# Mutating a nanobody against 6-carboxy-5,6,7,8-tetrahydropterin synthase

The target was 6-carboxy-5,6,7,8-tetrahydropterin synthase from Desulfovibrionaceae.

Target sequence: MPPIYTIAVAGDFSAAHRLPGHPGPCAAMHGHNFQVTAEICADSLINGMVADFLDVRTAMDAIFADLDHACLNDVPALDPPTAEVLAGYILSRLKARLDDGRVRVTAVTVVESRGLAATCREA

Starting nanobody, numbered sequentially along the chain: QVQLVESGGGLVQAGGSLRLSCAASGSISNGFLMGWYRQAPGKQRELVAAIDSRGIADYADSVKGRFTISRDNAKNTVYLQMNSLKPGDTAVYYCNLFQVVRGVLYQYWGQGTQVTVSS

A model of the two together, with the target as the first chain:
Amino acid sequence: MPPIYTIAVAGDFSAAHRLPGHPGPCAAMHGHNFQVTAEICADSLINGMVADFLDVRTAMDAIFADLDHACLNDVPALDPPTAEVLAGYILSRLKARLDDGRVRVTAVTVVESRGLAATCREA
Amino acid sequence: QVQLVESGGGLVQAGGSLRLSCAASGSISNGFLMGWYRQAPGKQRELVAAIDSRGIADYADSVKGRFTISRDNAKNTVYLQMNSLKPGDTAVYYCNLFQVVRGVLYQYWGQGTQVTVSS
């Protein structure tokens, strides 16, 4: 079997969500620094790489810009805005931007404060 | 499960316009992202445009400024307005939807609709 090469690319962003029992959007927001790691794989290398690290970071940063400083409760696909749901959303956006016939984004892990982490994987 | 039905493809002259639509039905919780991919013969499938439920869109560089994606959440329908079409836009266009079921991200695909741009 040919080898499968995997890279992990990390980034972060800051956003807020309201917890159960808080009224209205953004009324009692709790902020987190979300640490995000994307796993990207390929069964062959181009120029010795799975993917150009800068291209991956650019895609991640563009997605983070859409989430940064936002109230995540206002994104219907993120209801509830848990680490699990956020991981799935980011994974779907990264797959749309980066997947091709060779490269696949296979998983996203989101870590919120206090070491809580959630991973969403492709089927 | 999820079913995606595309319409609006056809033959058009270079410089012309087409509007694609895709209706989603079935077991859809909160679909994160809907969009359009395309594949020309002998080429890899590539993203054209994707849009989330809030209306935030991603576009391939090759279509920016010419194509506009939009979404009607009440109808679970996504549209692609394709202007200033070029022969290089010739491909089968596939509708796509992502959703999460029990921690796993699933992709769903339509059957595709042919777009042919004559020179």
């Amino acid at each position: 079997m040919p080898p499968i090469y995997t890279i992990a690319v990390a980034g972060d962003f800051s956003a807020a969500h309201r917890l159960p029992g808080h009224p209205g959007p953004c009324a009692a927001m709790h902020g987190h620094n979300f640490q995000v790691t994307a796993e990207i794989c390929a069964d062959s290398l181009i120029n010795g790489m799975v993917a150009d690290f800068l291209d991956v970071r650019t895609a991640m940063d563009a997605i983070f810009a859409d989430l940064d400083h936002a109230c995540l409760n206002d994104v219907p696909a993120l209801d509830p805005p848990t680490a699990e749901v956020l991981a799935g959303y980011i994974l779907s956006r990264l797959k749309a931007r980066l997947d091709d016939g060779r490269v696949r984004v296979t998983a996203v892990t989101v870590v919120e404060s206090r070491g809580l982490a959630a991973t969403c994987r492709e089927a | 499960q999820v079913q995606l039905v595309e319409s609006g493809g056809g033959l058009v002259q270079a410089g012309g316009s087409l509007r694609l639509s895709c209706a989603a039905s079935g077991s859809i919780s909160n679909g994160f992202l809907m969009g359009w991919y395309r594949q020309a013969p002998g080429k890899q499938r590539e993203l054209v445009a994707a849009i989330d439920s809030r209306g935030i869109a991603d576009y391939a560089d090759s279509v920016k400024g010419r194509f506009t994606i939009s979404r009607d959440n009440a109808k679970n329908t996504v549209y692609l307005q394709m202007n200033s079409l070029k022969p290089g836009d010739t491909a089968v266009y596939y509708c796509n939807l992502f959703q999460v079921v029990r921690g796993v991200l699933y992709q769903y695909w339509g059957q595709g609709t042919q777009v042919t741009v004559s020179s």

All structures here were computed, so every effect on binding is a prediction, not a measurement.

## Trial 1: D58G+L105E+Q107K

D58G+L105E+Q107K scored far below the template (the best design so far, here the starting nanobody), and the model could not place it reliably. In the template, CDR2 Asp58 formed salt bridges with target Arg93 and Arg97, which glycine cannot make. CDR3 Leu105 rested on target Leu91 and Ser92, a poor setting for a charge, while its backbone hydrogen-bonded to that of target Arg121 and Ala123. Binder Gln107 only grazed target Lys95. Any of the mutations could have contributed.

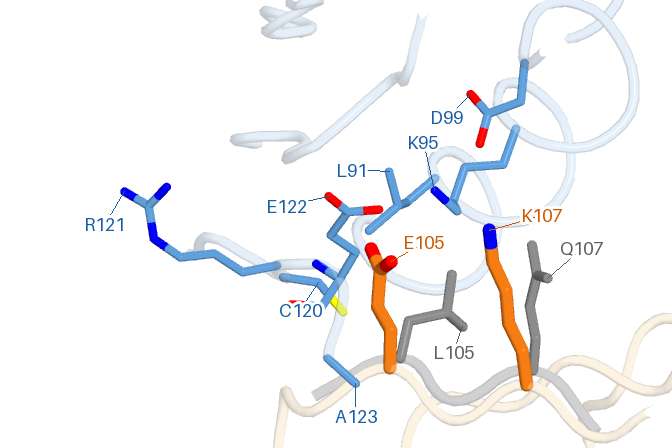
L105E and Q107K near target Leu91, Lys95 and Arg121, with old side chains gray, new ones orange and target residues blue. Only one of the repeated predictions is pictured each time, with dashes for its possible hydrogen bonds; some don't hold up in repeat predictions, and the text doesn't count them.

## Trial 2: N30D+I56M+F98L

N30D+I56M+F98L was predicted to bind much worse, with no settled position on the target. CDR1 Asn30 had no consistent contact to lose, but CDR2 Ile56 had leaned on target Asp66, and CDR3 Phe98 on target Ser92 and Lys95. Methionine is more flexible than isoleucine and leucine lacks a flat ring, so both may have fitted less snugly.

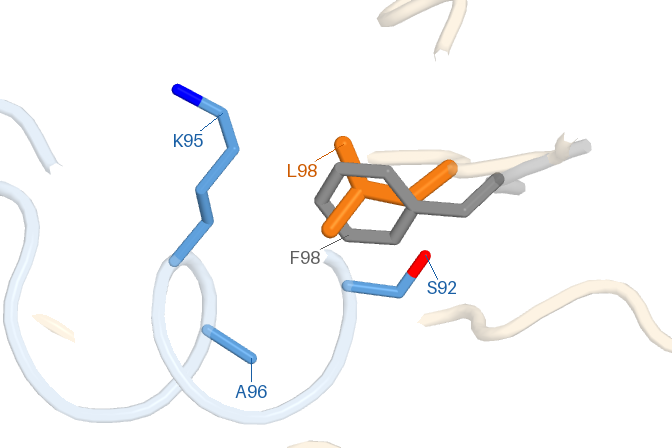
F98L beside target Ser92, Lys95 and Ala96.

## Trial 3: F98Y

F98Y was predicted to be harmless, scoring about level with the template, and was not kept. Binder Tyr98 lay against target Ser92 and Lys95 just as phenylalanine had. An aromatic ring suits the long hydrocarbon stem of a lysine, and the added hydroxyl apparently made little difference.

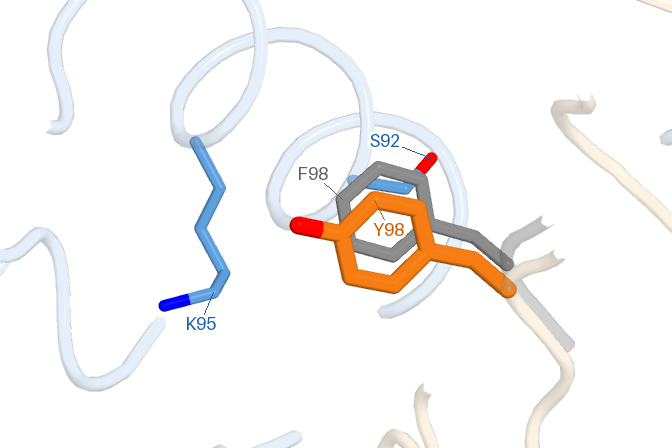
F98Y with target Ser92 and Lys95.

## Trial 4: G31N

By the model, G31N made the nanobody far less likely to bind. CDR1 Gly31 had only brushed target Ala77, yet the variant had no dependable binding position. The contacts did not explain this. Asparagine may have crowded the site or reshaped the loop next to binder Phe32, which packed against target Ala77, Val85 and Gly88.

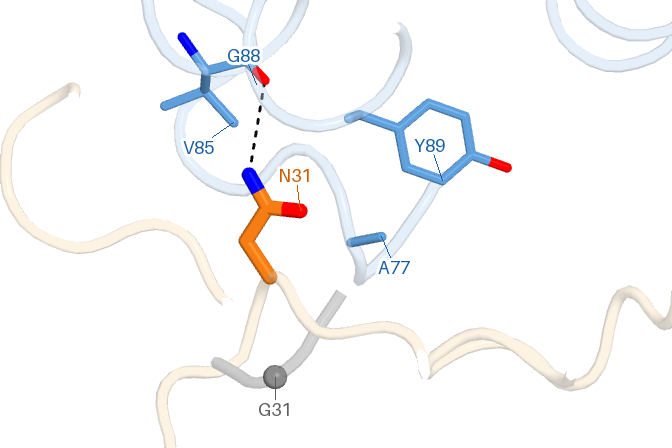
G31N near target Ala77, Val85, Gly88 and Tyr89.

## Trial 5: F98N+L105V+Y106R

The combination F98N+L105V+Y106R was predicted to be very harmful, and its placement was uncertain. It altered much of the CDR3 contact surface. Asn98 lacked the ring that had covered target Ser92 and Lys95, Val105 had less reach toward target Leu91, and Arg106 replaced a tyrosine that had rested on target Ala123. Lost packing was a plausible cause, though no single mutation could be blamed.

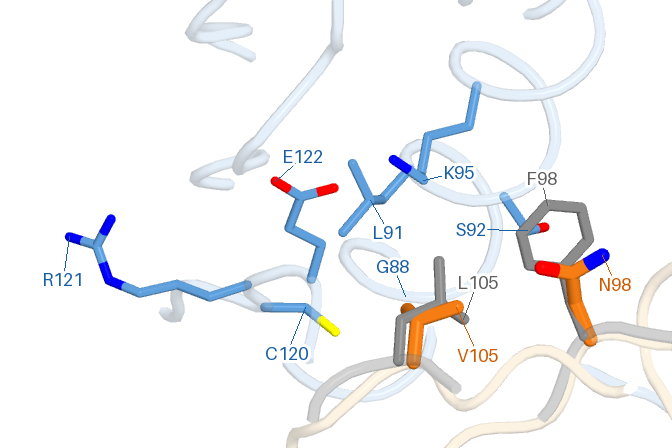
L105V and F98N among target Leu91, Ser92, Lys95 and Arg121.

## Trial 6: L33F+I56S+Y106F

L33F+I56S+Y106F scored well below the template and gave no convincing complex. CDR1 Leu33 had sat against Ser92 and Arg93 on the target helix, where a larger, rigid phenylalanine might not fit. Binder Ser56 offered less surface to target Asp66 than isoleucine had, and binder Phe106 kept its ring but lost its hydroxyl. These effects could not be separated.

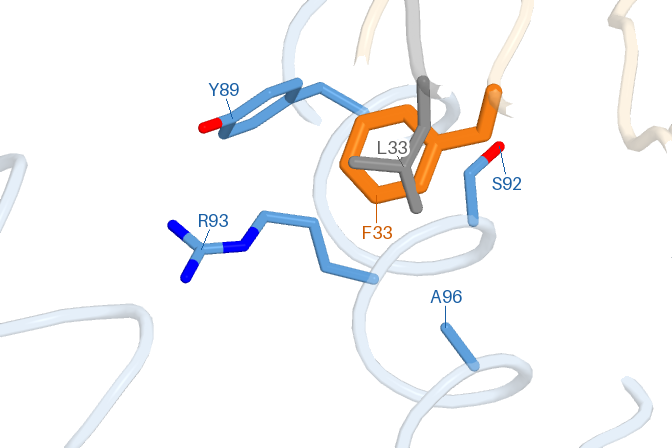
L33F facing target Tyr89, Ser92, Arg93 and Ala96.

## Trial 7: Y106S

Y106S alone was predicted to bind far worse. Binder Tyr106 had packed against Ala123, the last residue of the target sequence, and with serine there the model found no reliable arrangement. This suggested that the large side chain mattered, either by covering Ala123 or by supporting CDR3 beside the backbone hydrogen bonds of binder Leu105.

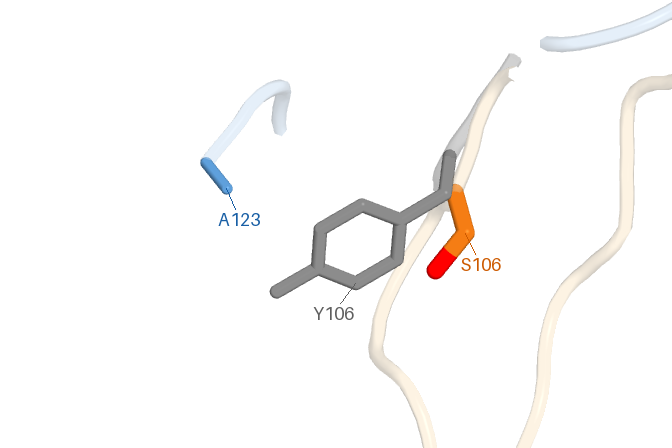
Y106S next to target Ala123.

## Trial 8: L33F+G103S+Y106S

With L33F+G103S+Y106S, binding was again much less likely by the model, and no clear complex emerged. CDR3 Gly103 had made only glancing contact with the target strand from Thr119 to Arg121, and binder Leu33 had packed on the helix. Because Y106S was enough for a large predicted loss, the trial revealed little about the other mutations.

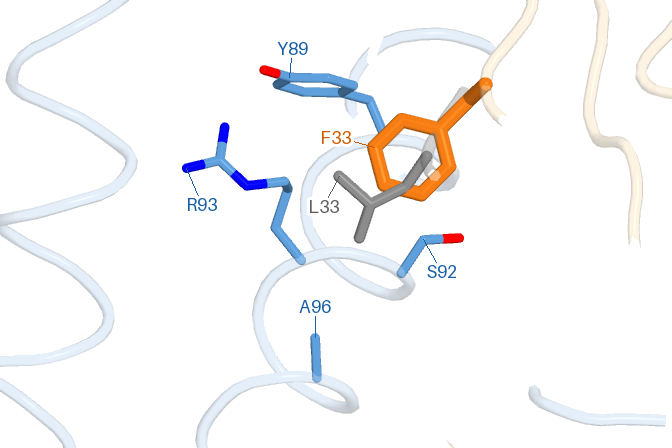
L33F alongside target Tyr89, Ser92, Arg93 and Ala96.

## Trial 9: D58W+G103N+L105N

D58W+G103N+L105N scored far below the template, leaving its position on the target unresolved. Binder Trp58 could not form salt bridges with target Arg93 and Arg97. Binder Asn105 put a polar amide where leucine had met target Leu91, and Asn103 added bulk beside the target strand. Losing charge pairing and hydrophobic packing together may have been too costly.

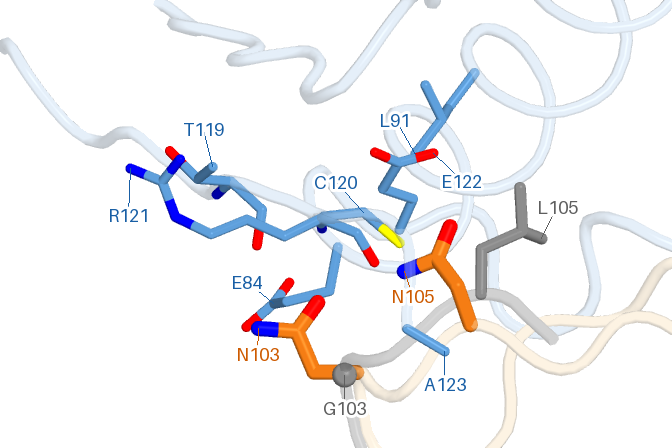
L105N and G103N near target Leu91 and the stretch from Thr119 to Ala123.

## Trial 10: G31A

G31A was predicted to be strongly harmful, with no trustworthy placement. It added only a methyl group to a binder residue that scarcely reached target Ala77, so lost contacts were no explanation. Since asparagine had fared similarly, CDR1 may have needed a backbone conformation or a tight fit that glycine allows.

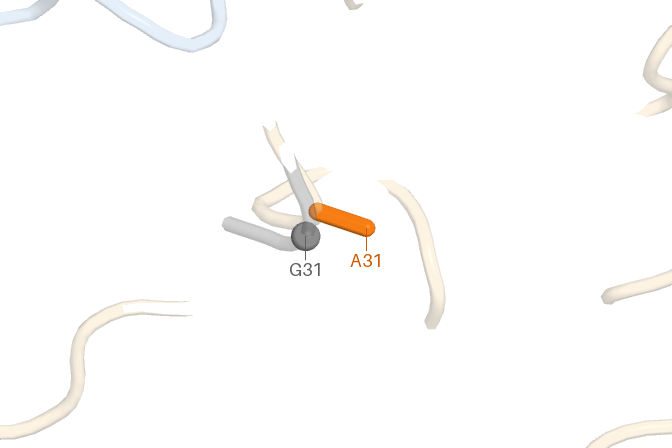
G31A, with no target residue close enough to be drawn.

## Trial 11: R54Y+D58E+F98I

For R54Y+D58E+F98I, predicted binding was much worse and the geometry of the complex was doubtful. CDR2 Arg54 had rested on target Val75. Binder Glu58 preserved the charge facing target Arg93 and Arg97 but held it on a longer arm, while binder Ile98 removed the ring from target Ser92 and Lys95. Keeping the charge at position 58 was not enough in this combination.

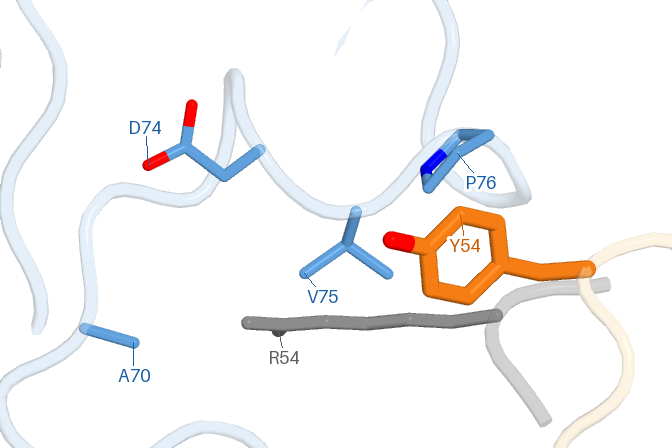
R54Y near target Asp74, Val75 and Pro76.

## Trial 12: V104E

V104E scored above the template and replaced it. CDR3 Glu104 packed against target Ala123, as valine had, so its contacts did not explain the gain. A carboxylate might have suited the neighborhood of target Arg121, but no salt bridge appeared.

Elsewhere in the new template, binder Phe32 also reached target Tyr89. Binder Arg54 now touched target Pro76 and hydrogen-bonded to the backbone of target Asp66, while lying close to the like charge of target Arg93.

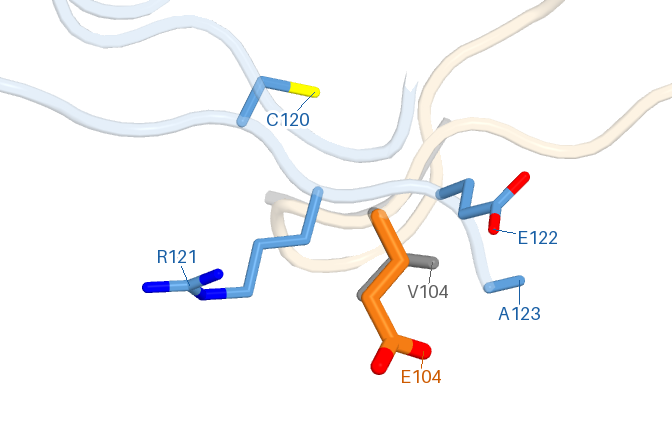
V104E beside target Cys120, Arg121, Glu122 and Ala123.

## Trial 13: F32L+S53N+L105F

Adding F32L+S53N+L105F to the V104E template was predicted to be very harmful, and the model could not settle on a complex. Binder Phe32 had spanned target Ala77, Val85, Gly88 and Tyr89, a patch that leucine might cover less fully. CDR2 Ser53 had hydrogen-bonded to the backbone of target Ala77. Binder Phe105 remained hydrophobic but may have been too bulky between the target's helix and strand. Which mutation mattered most was unclear.

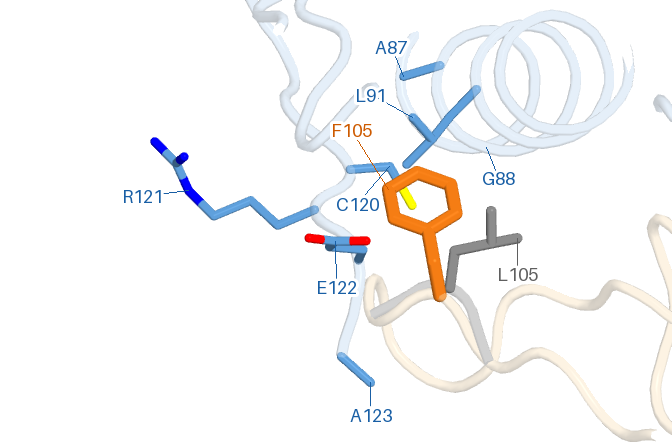
L105F among target Gly88, Leu91, Cys120 and Arg121.

## Trial 14: R54Y+D58W+Q107E

R54Y+D58W+Q107E was far less likely to bind, by the model, and could not be positioned with confidence. Binder Tyr54 removed the positive charge near target Arg93, and binder Glu107 could in principle have attracted target Lys95. However, Trp58 gave up the salt bridges to target Arg93 and Arg97, and Tyr54 may have crowded target Val75 and Pro76. Any electrostatic benefit seemed to be outweighed.

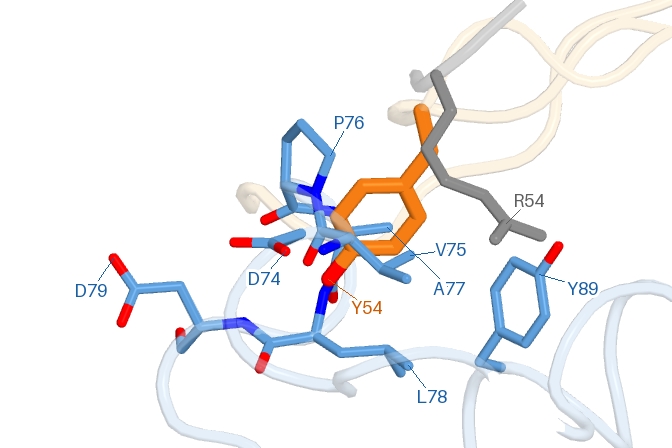
R54Y near target Val75, Pro76, Ala77 and Tyr89.

## Trial 15: F32Y+D52T+D58L

F32Y+D52T+D58L scored far below the template, with no well-defined interface. CDR2 Asp52 had packed against target Tyr89 and hydrogen-bonded to it, which threonine might not reproduce. Binder Leu58 could not pair with the target arginines, and binder Tyr32 brought a hydroxyl to a largely nonpolar patch. Removing both CDR2 carboxylates was a plausible but unisolated cause.

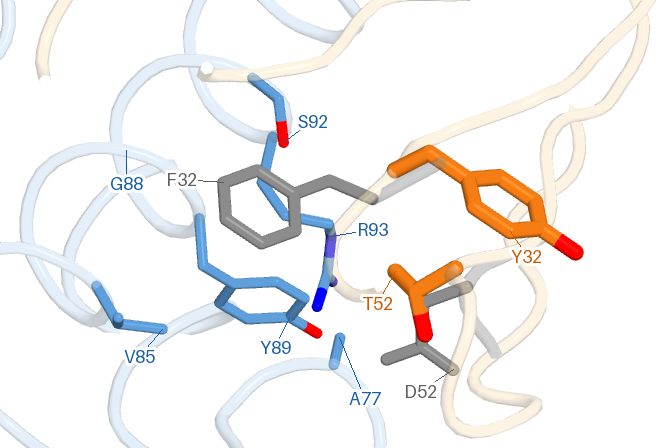
F32Y and D52T around target Ala77, Val85, Gly88 and Tyr89.

## Trial 16: S53T+R54G+F98Y

S53T+R54G+F98Y was predicted to bind better and became the template, retaining V104E. Binder Thr53 lost the hydrogen bond to the backbone of target Ala77 and only skimmed Pro76 and Ala77. Binder Gly54 gave up arginine's hydrogen bond and packing, keeping a faint contact with target Pro76, but also removed the like charge near target Arg93. Binder Tyr98 stayed on target Ser92 and Lys95.

The interface shifted as well. Binder Asp52 gained packing on target Ala77, and binder Leu105 on target Lys95, while binder Phe32 lost its packing on target Ala77, Val85 and Tyr89. F98Y had been neutral earlier, so relief of repulsion or a freer CDR2 might explain the gain, but neither CDR2 mutation was tried alone.

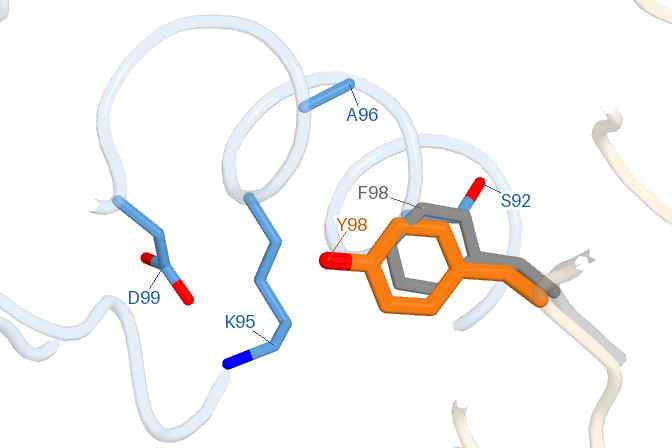
F98Y with target Ser92, Lys95, Ala96 and Asp99.

## Trial 17: D52Y

D52Y was predicted to bind far worse than the new template and had no reliable placement. Binder Asp52 had fitted against target Ala77 and Tyr89, hydrogen-bonding to the latter. A bulky, neutral tyrosine probably disturbed both that fit and the hydrogen bond. As a lone mutation, it pointed directly to the importance of this position.

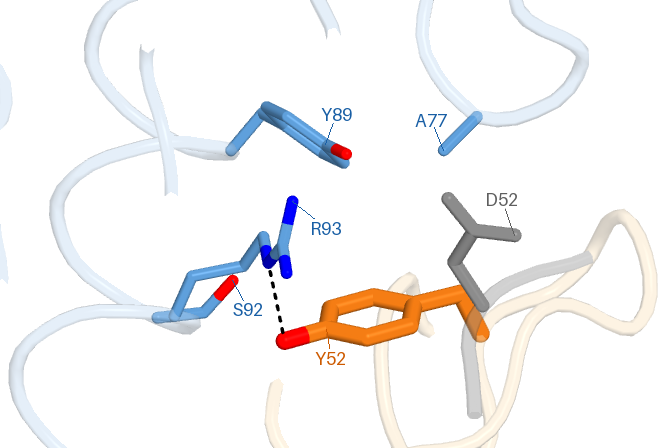
D52Y among target Ala77, Tyr89, Ser92 and Arg93.

## The final design and what the target favors

The best design came from trial 16 and carried S53T+R54G+F98Y+V104E. It scored far above the starting nanobody, although its predicted interface was only moderately confident.

Final sequence: QVQLVESGGGLVQAGGSLRLSCAASGSISNGFLMGWYRQAPGKQRELVAAIDTGGIADYADSVKGRFTISRDNAKNTVYLQMNSLKPGDTAVYYCNLYQVVRGELYQYWGQGTQVTVSS

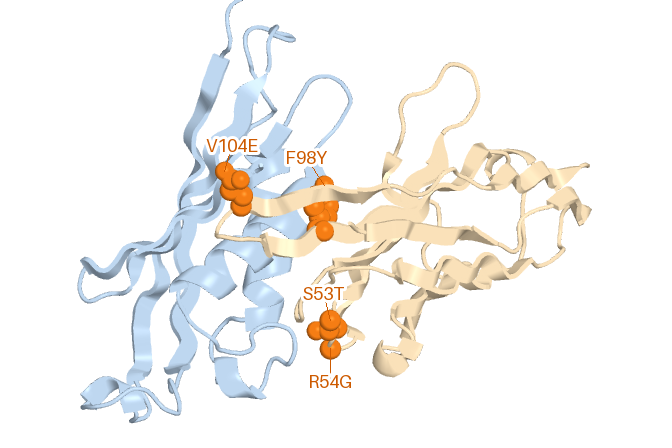
The whole final complex, with the target pale blue, the binder pale orange and the side chains that differ from the start as orange spheres.

The predictions favored a binder that covered the target helix from Gly88 to Arg97 and paired with the chain's end at Arg121 and Ala123. On the polar side, they favored a compact hydrogen-bond acceptor, Asp52, at target Tyr89, and a carboxylate, Asp58, at target Arg93 and Arg97. For packing, they favored Leu33 on target Ser92 and Arg93, an aromatic ring at 98 on target Ser92 and Lys95, Leu105 on target Leu91, and Tyr106 on target Ala123. Binder Ile56 and Val100 added contacts with target Asp66 and Cys120, while framework Leu47 met target Ala96 and framework Gln44 hydrogen-bonded to the backbone of target Gly101.

Glutamate was preferred to valine at binder position 104, and Thr53 with Gly54 was favored as part of a combination. The clearest things to avoid were replacing Gly31, putting a bulky ring at 52 and shrinking Tyr106 to serine. Every variant that replaced Leu33, Ile56, Asp58 or Leu105, or removed the ring at 98, was also predicted to bind much worse, but those mutations always came with others, so the case for each was less direct.